# Substitutions in a nanobody designed against an actinomycete esterase

The target is an SGNH hydrolase-type esterase domain-containing protein from Actinomycetes.

Target sequence: MDSAHRESFDPDCIDDAVAAEWLSQLPWQRMVVVGDSVAEGVREPLDGYRNLGFADRIGEALAATRPGFAYRNLGVRGQRLAEIRSTQAAAALEFHPDVTMVVAGGNDVLVEAPDLERVRTELTELVTSFTARGIAVVTIGLFDLARSGLVPATYAEALAERMDQLDAITAEVATEAGAWHVDTHHHPRAADPAIYSSDRMHCNARGHAIAFAAIASSLAHLDV

Starting nanobody, numbered sequentially rather than by an antibody scheme: EVQLVESGGGLVQPGGSLRLSCAASGRTSGFYFMGWYRQAPGKGRELVAGIKASRDTTGYADSVKGRFTISRDNAKNTLYLQMNSLRPEDTAVYYCAFLTPLSLILPGPGSAYWGQGTLVTVSS

Computed backbone of the complex, before any changes:
């Protein structure tokens, strides 16, 4: 069957075993994921690519070399930052993670008049609720949908600016809080239309495989 | 520093064969992917065949499966592409590339190395 062939052929992807080896030196034993549809792993299947979201694939890769590794993904499609804080943050803390992955803010900037100062405040509160307790935090940038050609030209420039601003804010919040930001927003494939689902918004399975590889590579270089 | 030099291109009739070589010089450890790409006139560069280093897993574009074979010789730091049953649509400049793990997140110099290209022309 051609499915395993395409991902193993794709130079933007890595094998699950390779990711496990790259992540084997990290000290984490308990990972929680919070966020929206991107954290949840909402995606369209794509022949030739493993059908699993990038966050869950990272959890698997960490678990592969750690007896008793604990993993939970609390991501829920459609949620904005305020909802993520009110419905996920307490459960995330009760899990007693030593690392939290945050993938959020997209829904906050897709509205008609986004409030970027509120986005910054909400992200800061979410990230610092973990870092103030000594929990490691990794924030994940969104790809660059607005420049993919899939968004109507009349809206593409405005959306690109909003998505650029979200990534910049997320990176700044991460830096100020002592967290790490993975810059998938500027990934070479970030605007490739072939990584998106037919809904012209969510990544397909290839987009998730590419994010998995980028995150694994980035985390492998952390000095923890 | 790594330099890649392709050779083995040329003019060949349809149905013929060529073997491309990509000789790497300098230190060549730390690559996760080595591959052959091609670019026909007026078209974008496309991946033709690749090897993922950790398990020597090979892969091929659909248009060349069963006709092309990628291989490497670690002792010589050389990547090969055996091209059989060549067709006019295989006419292109062929490039080899060696990619480091940094190419997975950081594009640009030092993350990927490319050769200068070798021309393959398939014409009756």
């Amino acid at each position: 069957m051609d499915s395993a062939h395409r991902e193993s052929f794709d130079p933007d992807c890595i094998d699950d075993a390779v990711a496990a080896e790259w992540l084997s030196q990290l000290p984490w034993q308990r990972m929680v994921v919070v966020g929206d549809s991107v954290a949840e792993g909402v995606r369209e299947p794509l022949d030739g690519y493993r059908n699993l979201g990038f966050a869950d694939r990272i959890g698997e890769a960490l678990a592969a070399t750690r007896p008793g590794f604990a993993y939970r993904n609390l991501g829920v499609r459609g949620q904005r930052l305020a909802e993520i804080r009110s419905t996920q943050a307490a459960a995330a803390l009760e899990f007693h993670p030593d690392v939290t992955m945050v993938v959020a803010g997209g829904n906050d900037v897709l509205v008609e008049a986004p409030d970027l100062e509120r986005v910054r405040t909400e992200l800061t509160e979410l990230v610092t609720s973990f870092t103030a307790r000594g929990i490691a935090v990794v924030t994940i940038g969104l790809f660059d949908l607005a420049r993919s050609g899939l968004v109507p030209a009349t809206y593409a420039e405005a959306l690109a600016e909003r998505m650029d601003q979200l990534d910049a804010i997320t990176a700044e919040v991460a830096t100020e809080a002592g967290a790490w930001h993975v810059d998938t927003h500027h990934h070479p494939r970030a605007a490739d239309p072939a990584i998106y689902s037919s809904d012209r918004m969510h990544c397909n399975a290839r987009g998730h495989a590419i994010a998995f590889a980028a995150i694994a590579s980035s985390l492998a270089h952390l000095d923890v | 520093e790594v330099q890649l030099v392709e050779s083995g291109g040329g003019l060949v009739q349809p149905g013929g064969s060529l073997r491309l070589s990509c000789a790497a010089s300098g230190r060549t450890s730390g690559f996760y992917f080595m591959g052959w790409y091609r670019q026909a006139p007026g078209k974008g560069r496309e991946l033709v065949a690749g090897i993922k280093a950790s398990r020597d897993t090979t892969g091929y574009a659909d248009s060349v499966k069963g006709r092309f074979t990628i291989s490497r010789d670690n002792a010589k730091n050389t990547l090969y592409l055996q091209m059989n049953s060549l067709r006019p649509e295989d006419t292109a400049v062929y490039y080899c590339a060696f990619l480091t793990p940094l190419s997975l997140i950081l594009p640009g110099p030092g993350s990927a190395y490319w050769g200068q290209g070798t021309l393959v022309t398939v014409s009756s």

All structures and substitution effects described here were computationally predicted, not measured.

## 1. Lys52Arg

The nanobody's Lys52, in CDR2, hydrogen-bonded to the backbone of target Glu7, Ser8, Asp10 and Cys13. With arginine, predicted binding improved greatly, and this variant became the reference, the design to build on and compare against.

Arg52 kept those bonds except the one to Glu7, while binder Ile105 shifted from target Thr184 to Ser218. Arginine's broad guanidinium group may suit this loop's backbone carbonyls better than lysine's amine.

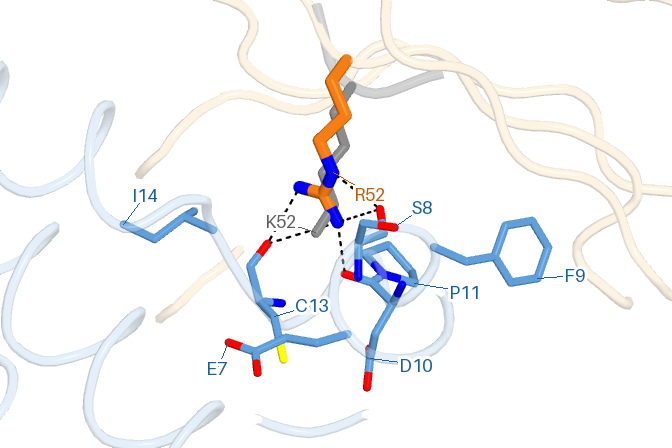
Lys52Arg beside target residues Glu7 to Pro11, Cys13 and Ile14, with the old side chain gray, the new one orange and the target blue. These views use one predicted model apiece and draw its polar contacts as dashes; the description keeps to bonds found in a majority of the models.

## 2. Arg52Asn/Gly59Phe

Arg52 bonded to the target backbone, while nearby Gly59 only grazed target Phe9. Computed binding fell sharply.

No reliable binding arrangement emerged. Asparagine may be too short to reach the loop, or phenylalanine too bulky, but their effects could not be separated.

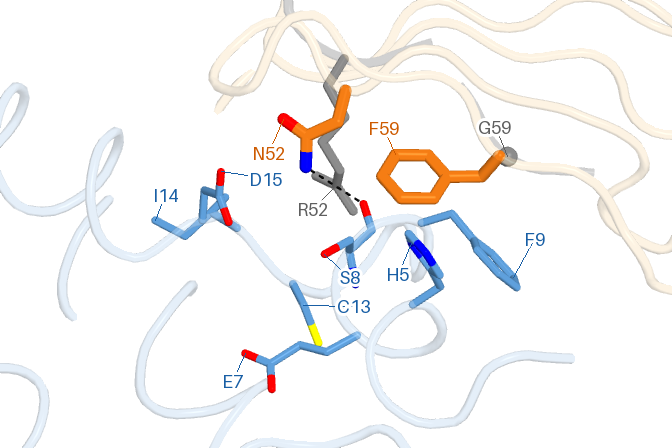
Arg52Asn/Gly59Phe near target Ser8, Phe9 and Cys13.

## 3. Leu102Phe

Leu102, in CDR3, lightly brushed target Ser217. The variant came out behind in the prediction.

Phe102 rested against target His221, and no contact was lost, so the contacts did not explain the decline.

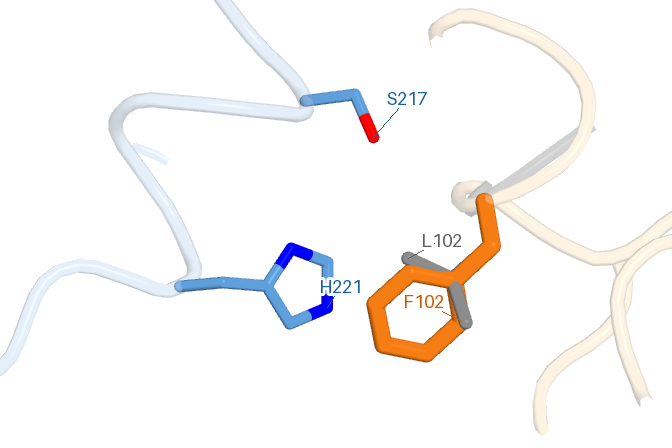
Leu102Phe with target Ser217 and His221.

## 4. Phe33Arg

Phe33, in CDR1, lay against target Pro11. Arginine was predicted to destabilize the complex severely.

The model could not place this nanobody with confidence. Aromatic rings stack well on proline, and a flexible, charged side chain was probably a poor substitute.

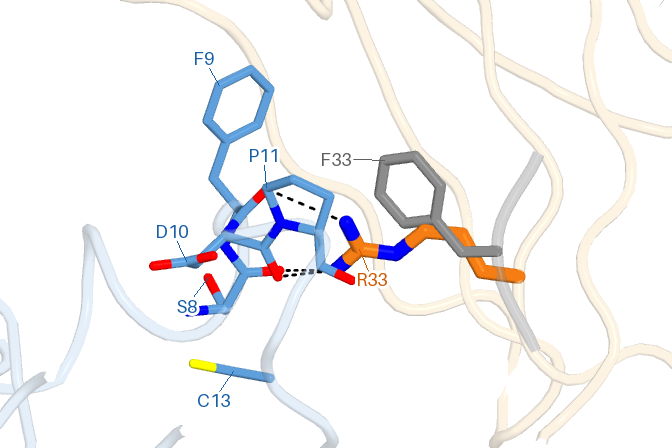
Phe33Arg beside target Pro11 and its neighbors.

## 5. Leu99Ile

Leu99, in CDR3, made only glancing contact with target Pro11. Predicted binding was greatly reduced.

The placement became uncertain, which so slight a contact could not explain. Isoleucine branches closer to the backbone and may have disturbed the base of CDR3.

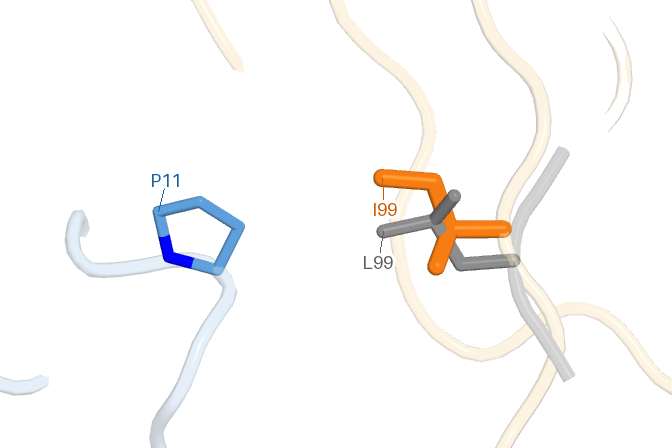
Leu99Ile next to target Pro11.

## 6. Arg55Ser/Pro107Ser

Arg55, in CDR2, skimmed target Ala17, and Pro107, in CDR3, sat against target Pro188. Computed binding went up, and both serines entered the reference.

Ser55 lay at the edge of target Asp15, Ser107 only brushed Pro188, and binder Ile105 lost its contact with target Ala214. These sparser contacts did not account for the gain, and neither substitution could be credited alone.

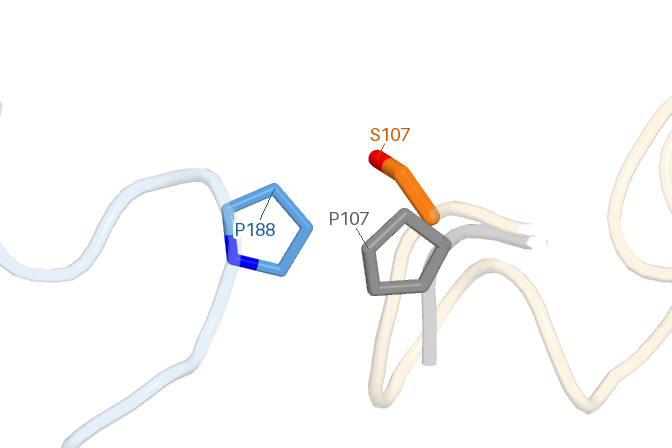
Pro107Ser with target Pro188.

## 7. Ile105Asp

Ile105, in CDR3, leaned on Ser217 and Ser218 of a target helix. This variant finished far behind in the prediction.

Asp105 barely reached target Asp183, and neighboring binder Leu104 lost target Ile14, Ala213 and Ser217. A carboxylate is costly to bury and probably pulled the loop off the helix.

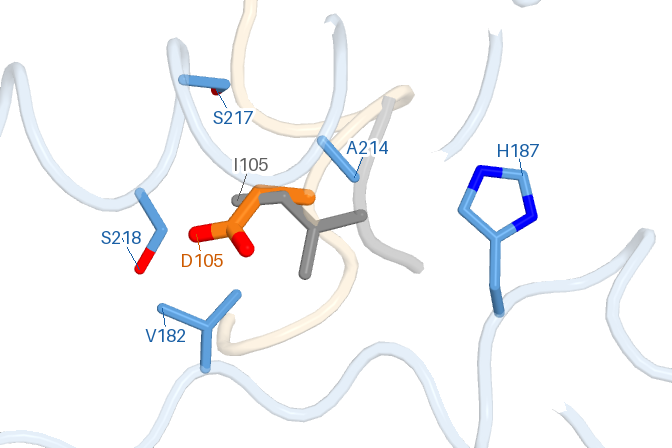
Ile105Asp near target Ala214, Ser217 and Ser218.

## 8. Tyr32Arg/Leu106Val

Tyr32, in CDR1, hydrogen-bonded to the backbone of target Pro11 and covered Pro11 and Ile14. Leu106, in CDR3, grazed target Pro188. Together, the substitutions reduced predicted binding.

Arg32 kept the hydrogen bond but not the packing, while Val106 remained peripheral. Losing the ring was a plausible cause, though untested alone, and a salt bridge regained between binder Asp62 and target Arg6 did not compensate.

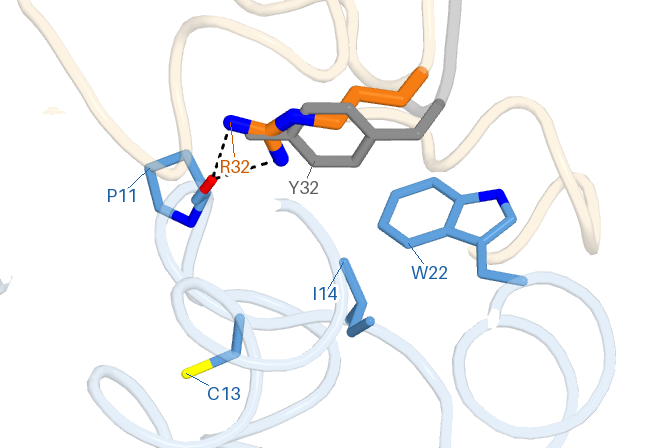
Tyr32Arg with target Pro11, Cys13, Ile14 and Trp22.

## 9. Tyr32Val/Gly59Ala

In the reference, Tyr32 still engaged target Pro11 and Ile14, and Gly59 hardly met target Phe9. Computed binding went down.

Val32 touched target Trp22 instead and made no hydrogen bond, while Ala59 nestled against Phe9. The result again suggested a role for tyrosine's ring, although alanine may have contributed.

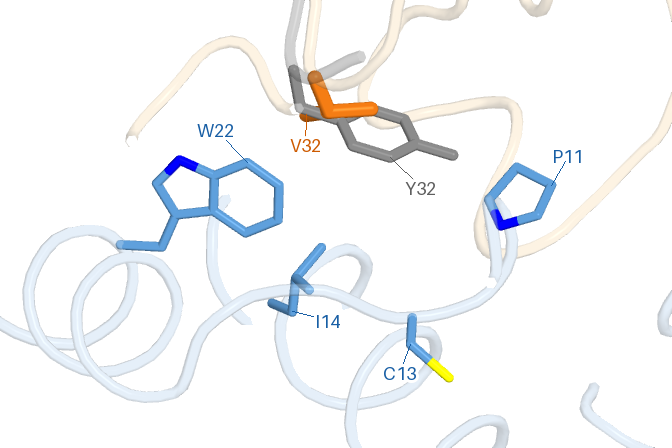
Tyr32Val with target Pro11, Cys13, Ile14 and Trp22.

## 10. Leu102Pro

Leu102 had only its marginal contact with target Ser217. Proline was predicted to destabilize the complex considerably.

The nanobody shifted, and Pro102 took over binder Pro101's backbone hydrogen bond to Ser217. Binder Leu104 moved from target Asp12 and Ile14 toward Val182 and Asp183. Consecutive prolines likely reshaped CDR3. With phenylalanine also unfavorable here, leucine may help position the loop.

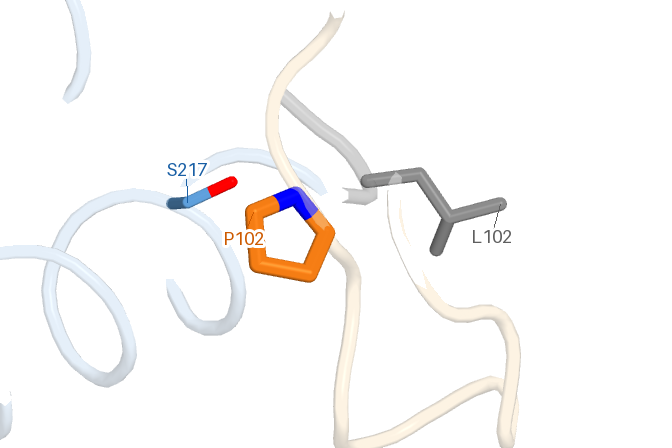
Leu102Pro beside target Ser217.

## 11. Leu104Lys

Leu104 nestled among target Asp12, Ile14, Trp22, Ala213 and Ser217, with its backbone hydrogen-bonded to His187. Lysine sent computed binding steeply down.

No dependable model of the complex resulted. Despite Asp12, this pocket is largely nonpolar and probably could not accommodate a buried charge.

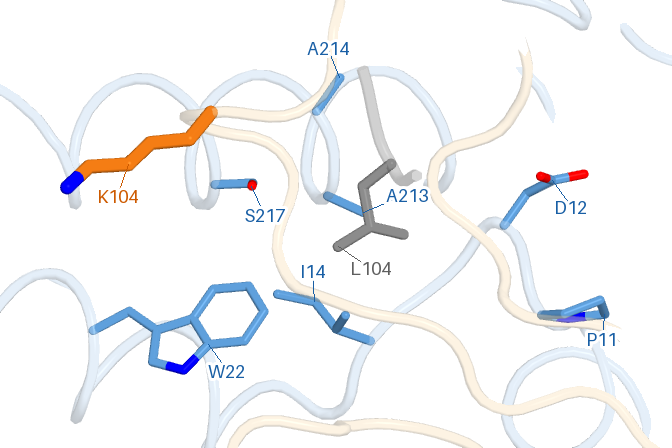
Leu104Lys, laid onto the earlier design's pose, among target Asp12, Ile14, Trp22, Ala213 and Ser217.

## 12. Ile105Val

Ile105 rested on target Ser217 and Ser218. With valine, predicted binding was essentially unchanged, and the reference kept isoleucine.

Val105 made only light contacts, with target His186 to Pro188, Ala214, Ser217 and Ser218. Given the aspartate result, nonpolar character seemed to matter more here than a snug fit.

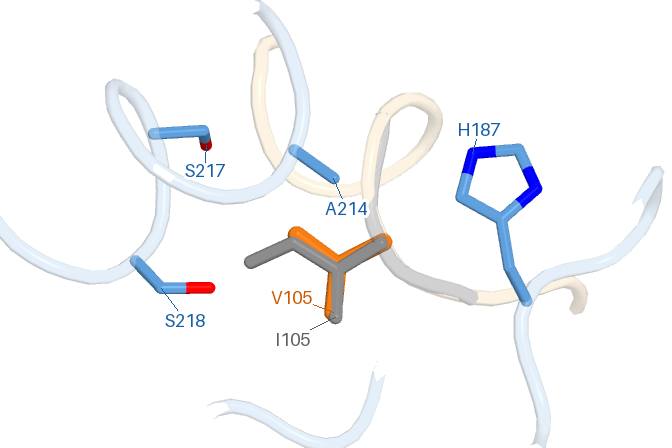
Ile105Val with target His187, Ala214, Ser217 and Ser218.

## 13. Gly59Pro/Leu106Asp

Gly59 and Leu106 lay at the fringes of target Phe9 and Pro188, respectively. The pair came out far behind in the prediction.

Pro59 pressed against target Ser8 and Phe9, and Asp106 stayed peripheral. Binder Ile105 slid from target Ser217 and Ser218 to Ala214. Proline may have distorted its strand, or aspartate may have displaced CDR3.

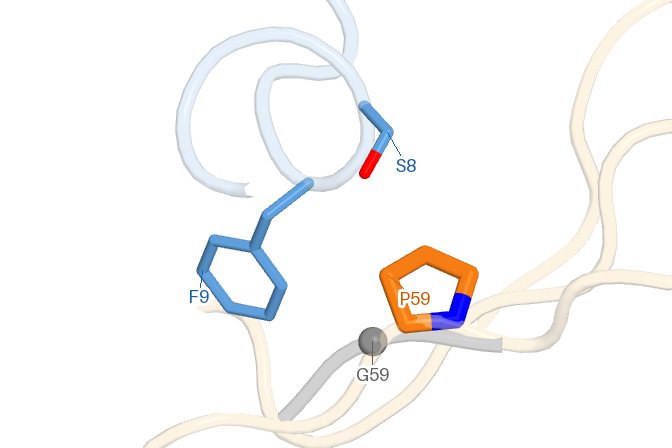
Gly59Pro with target Ser8 and Phe9.

## 14. Ser54Val/Leu106Thr

Ser54, in CDR2, brushed target Asp15 and Val18, and Leu106 skimmed target Pro188. The pair was predicted to stabilize the complex and was carried forward.

Val54 settled against Val18, binder Ser55 gained a hydrogen bond to Asp15, and Thr106 remained marginal. The added hydrophobic contact and hydrogen bond offered a likely explanation, though neither substitution was tested alone.

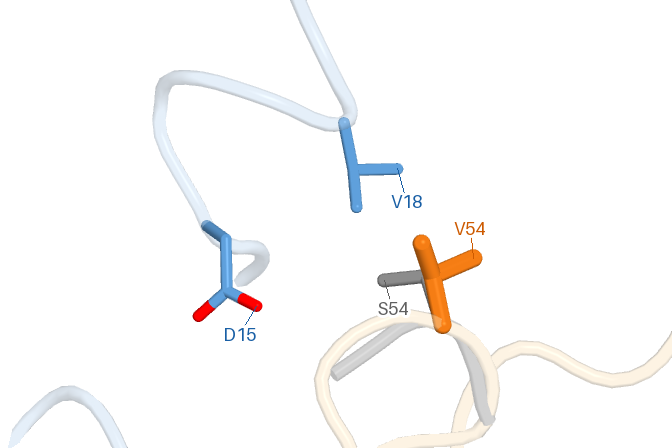
Ser54Val with target Asp15 and Val18.

## 15. Phe33Ile

Phe33 still lay against target Pro11. With isoleucine, predicted binding was much reduced.

Ile33 retained that contact, but binder Tyr32 lost its packing on Pro11. Binder Arg52 lost a bond it had recovered to target Glu7, and Ser55 lost its bond to Asp15. Since arginine also fared badly here, the flat aromatic ring probably mattered beyond simple hydrophobicity.

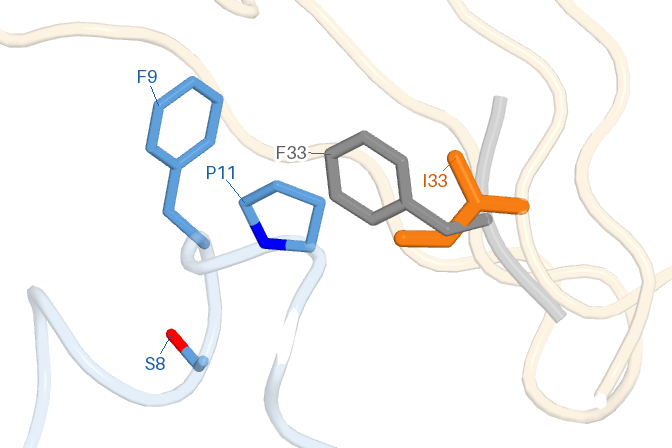
Phe33Ile with target Ser8, Phe9 and Pro11.

## What the predictions favor

Variant 14 was best overall, carrying Lys52Arg/Ser54Val/Arg55Ser/Leu106Thr/Pro107Ser. Its interface was confidently modelled, and its predicted binding far exceeded that of the starting nanobody.

Final sequence: EVQLVESGGGLVQPGGSLRLSCAASGRTSGFYFMGWYRQAPGKGRELVAGIRAVSDTTGYADSVKGRFTISRDNAKNTLYLQMNSLRPEDTAVYYCAFLTPLSLITSGPGSAYWGQGTLVTVSS

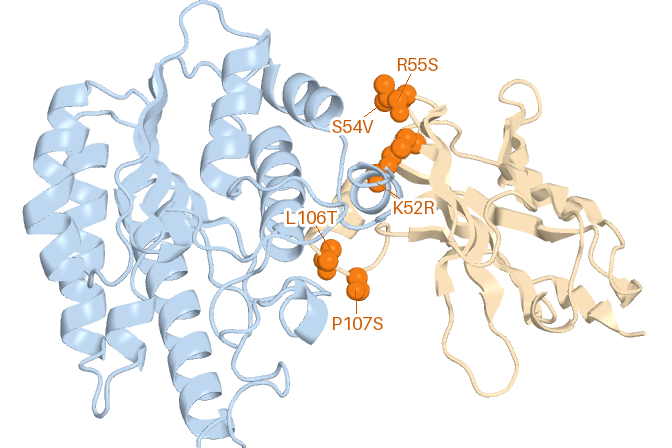
The final complex, with the target pale blue, the nanobody pale orange and side chains differing from the start as orange spheres.

Against the target's N-terminal region, the predictions favored aromatic residues at binder positions 32 and 33 around Pro11, with the clearest evidence for Phe33, and Arg52 donating hydrogen bonds to the backbone. Val54 on target Val18 and Ser55 bonded to Asp15 extended this patch. From the framework, Leu47 covered target Phe9 and Pro11, while Asp62 and Lys65 formed salt bridges with Arg6 and Asp2, though none of these was varied.

In CDR3, the predictions favored Leu104 in the pocket by target Ile14 and Trp22, and isoleucine or valine at 105. Pro101, also untested, met target Trp22 and Ser217. Small polar residues were acceptable at 106 and 107.

The predictions argued against charges at binder positions 33, 104 and 105, and against disturbing Leu99 or Leu102 despite their slight contacts. Every variant replacing Gly59 also fell behind, though always alongside another substitution.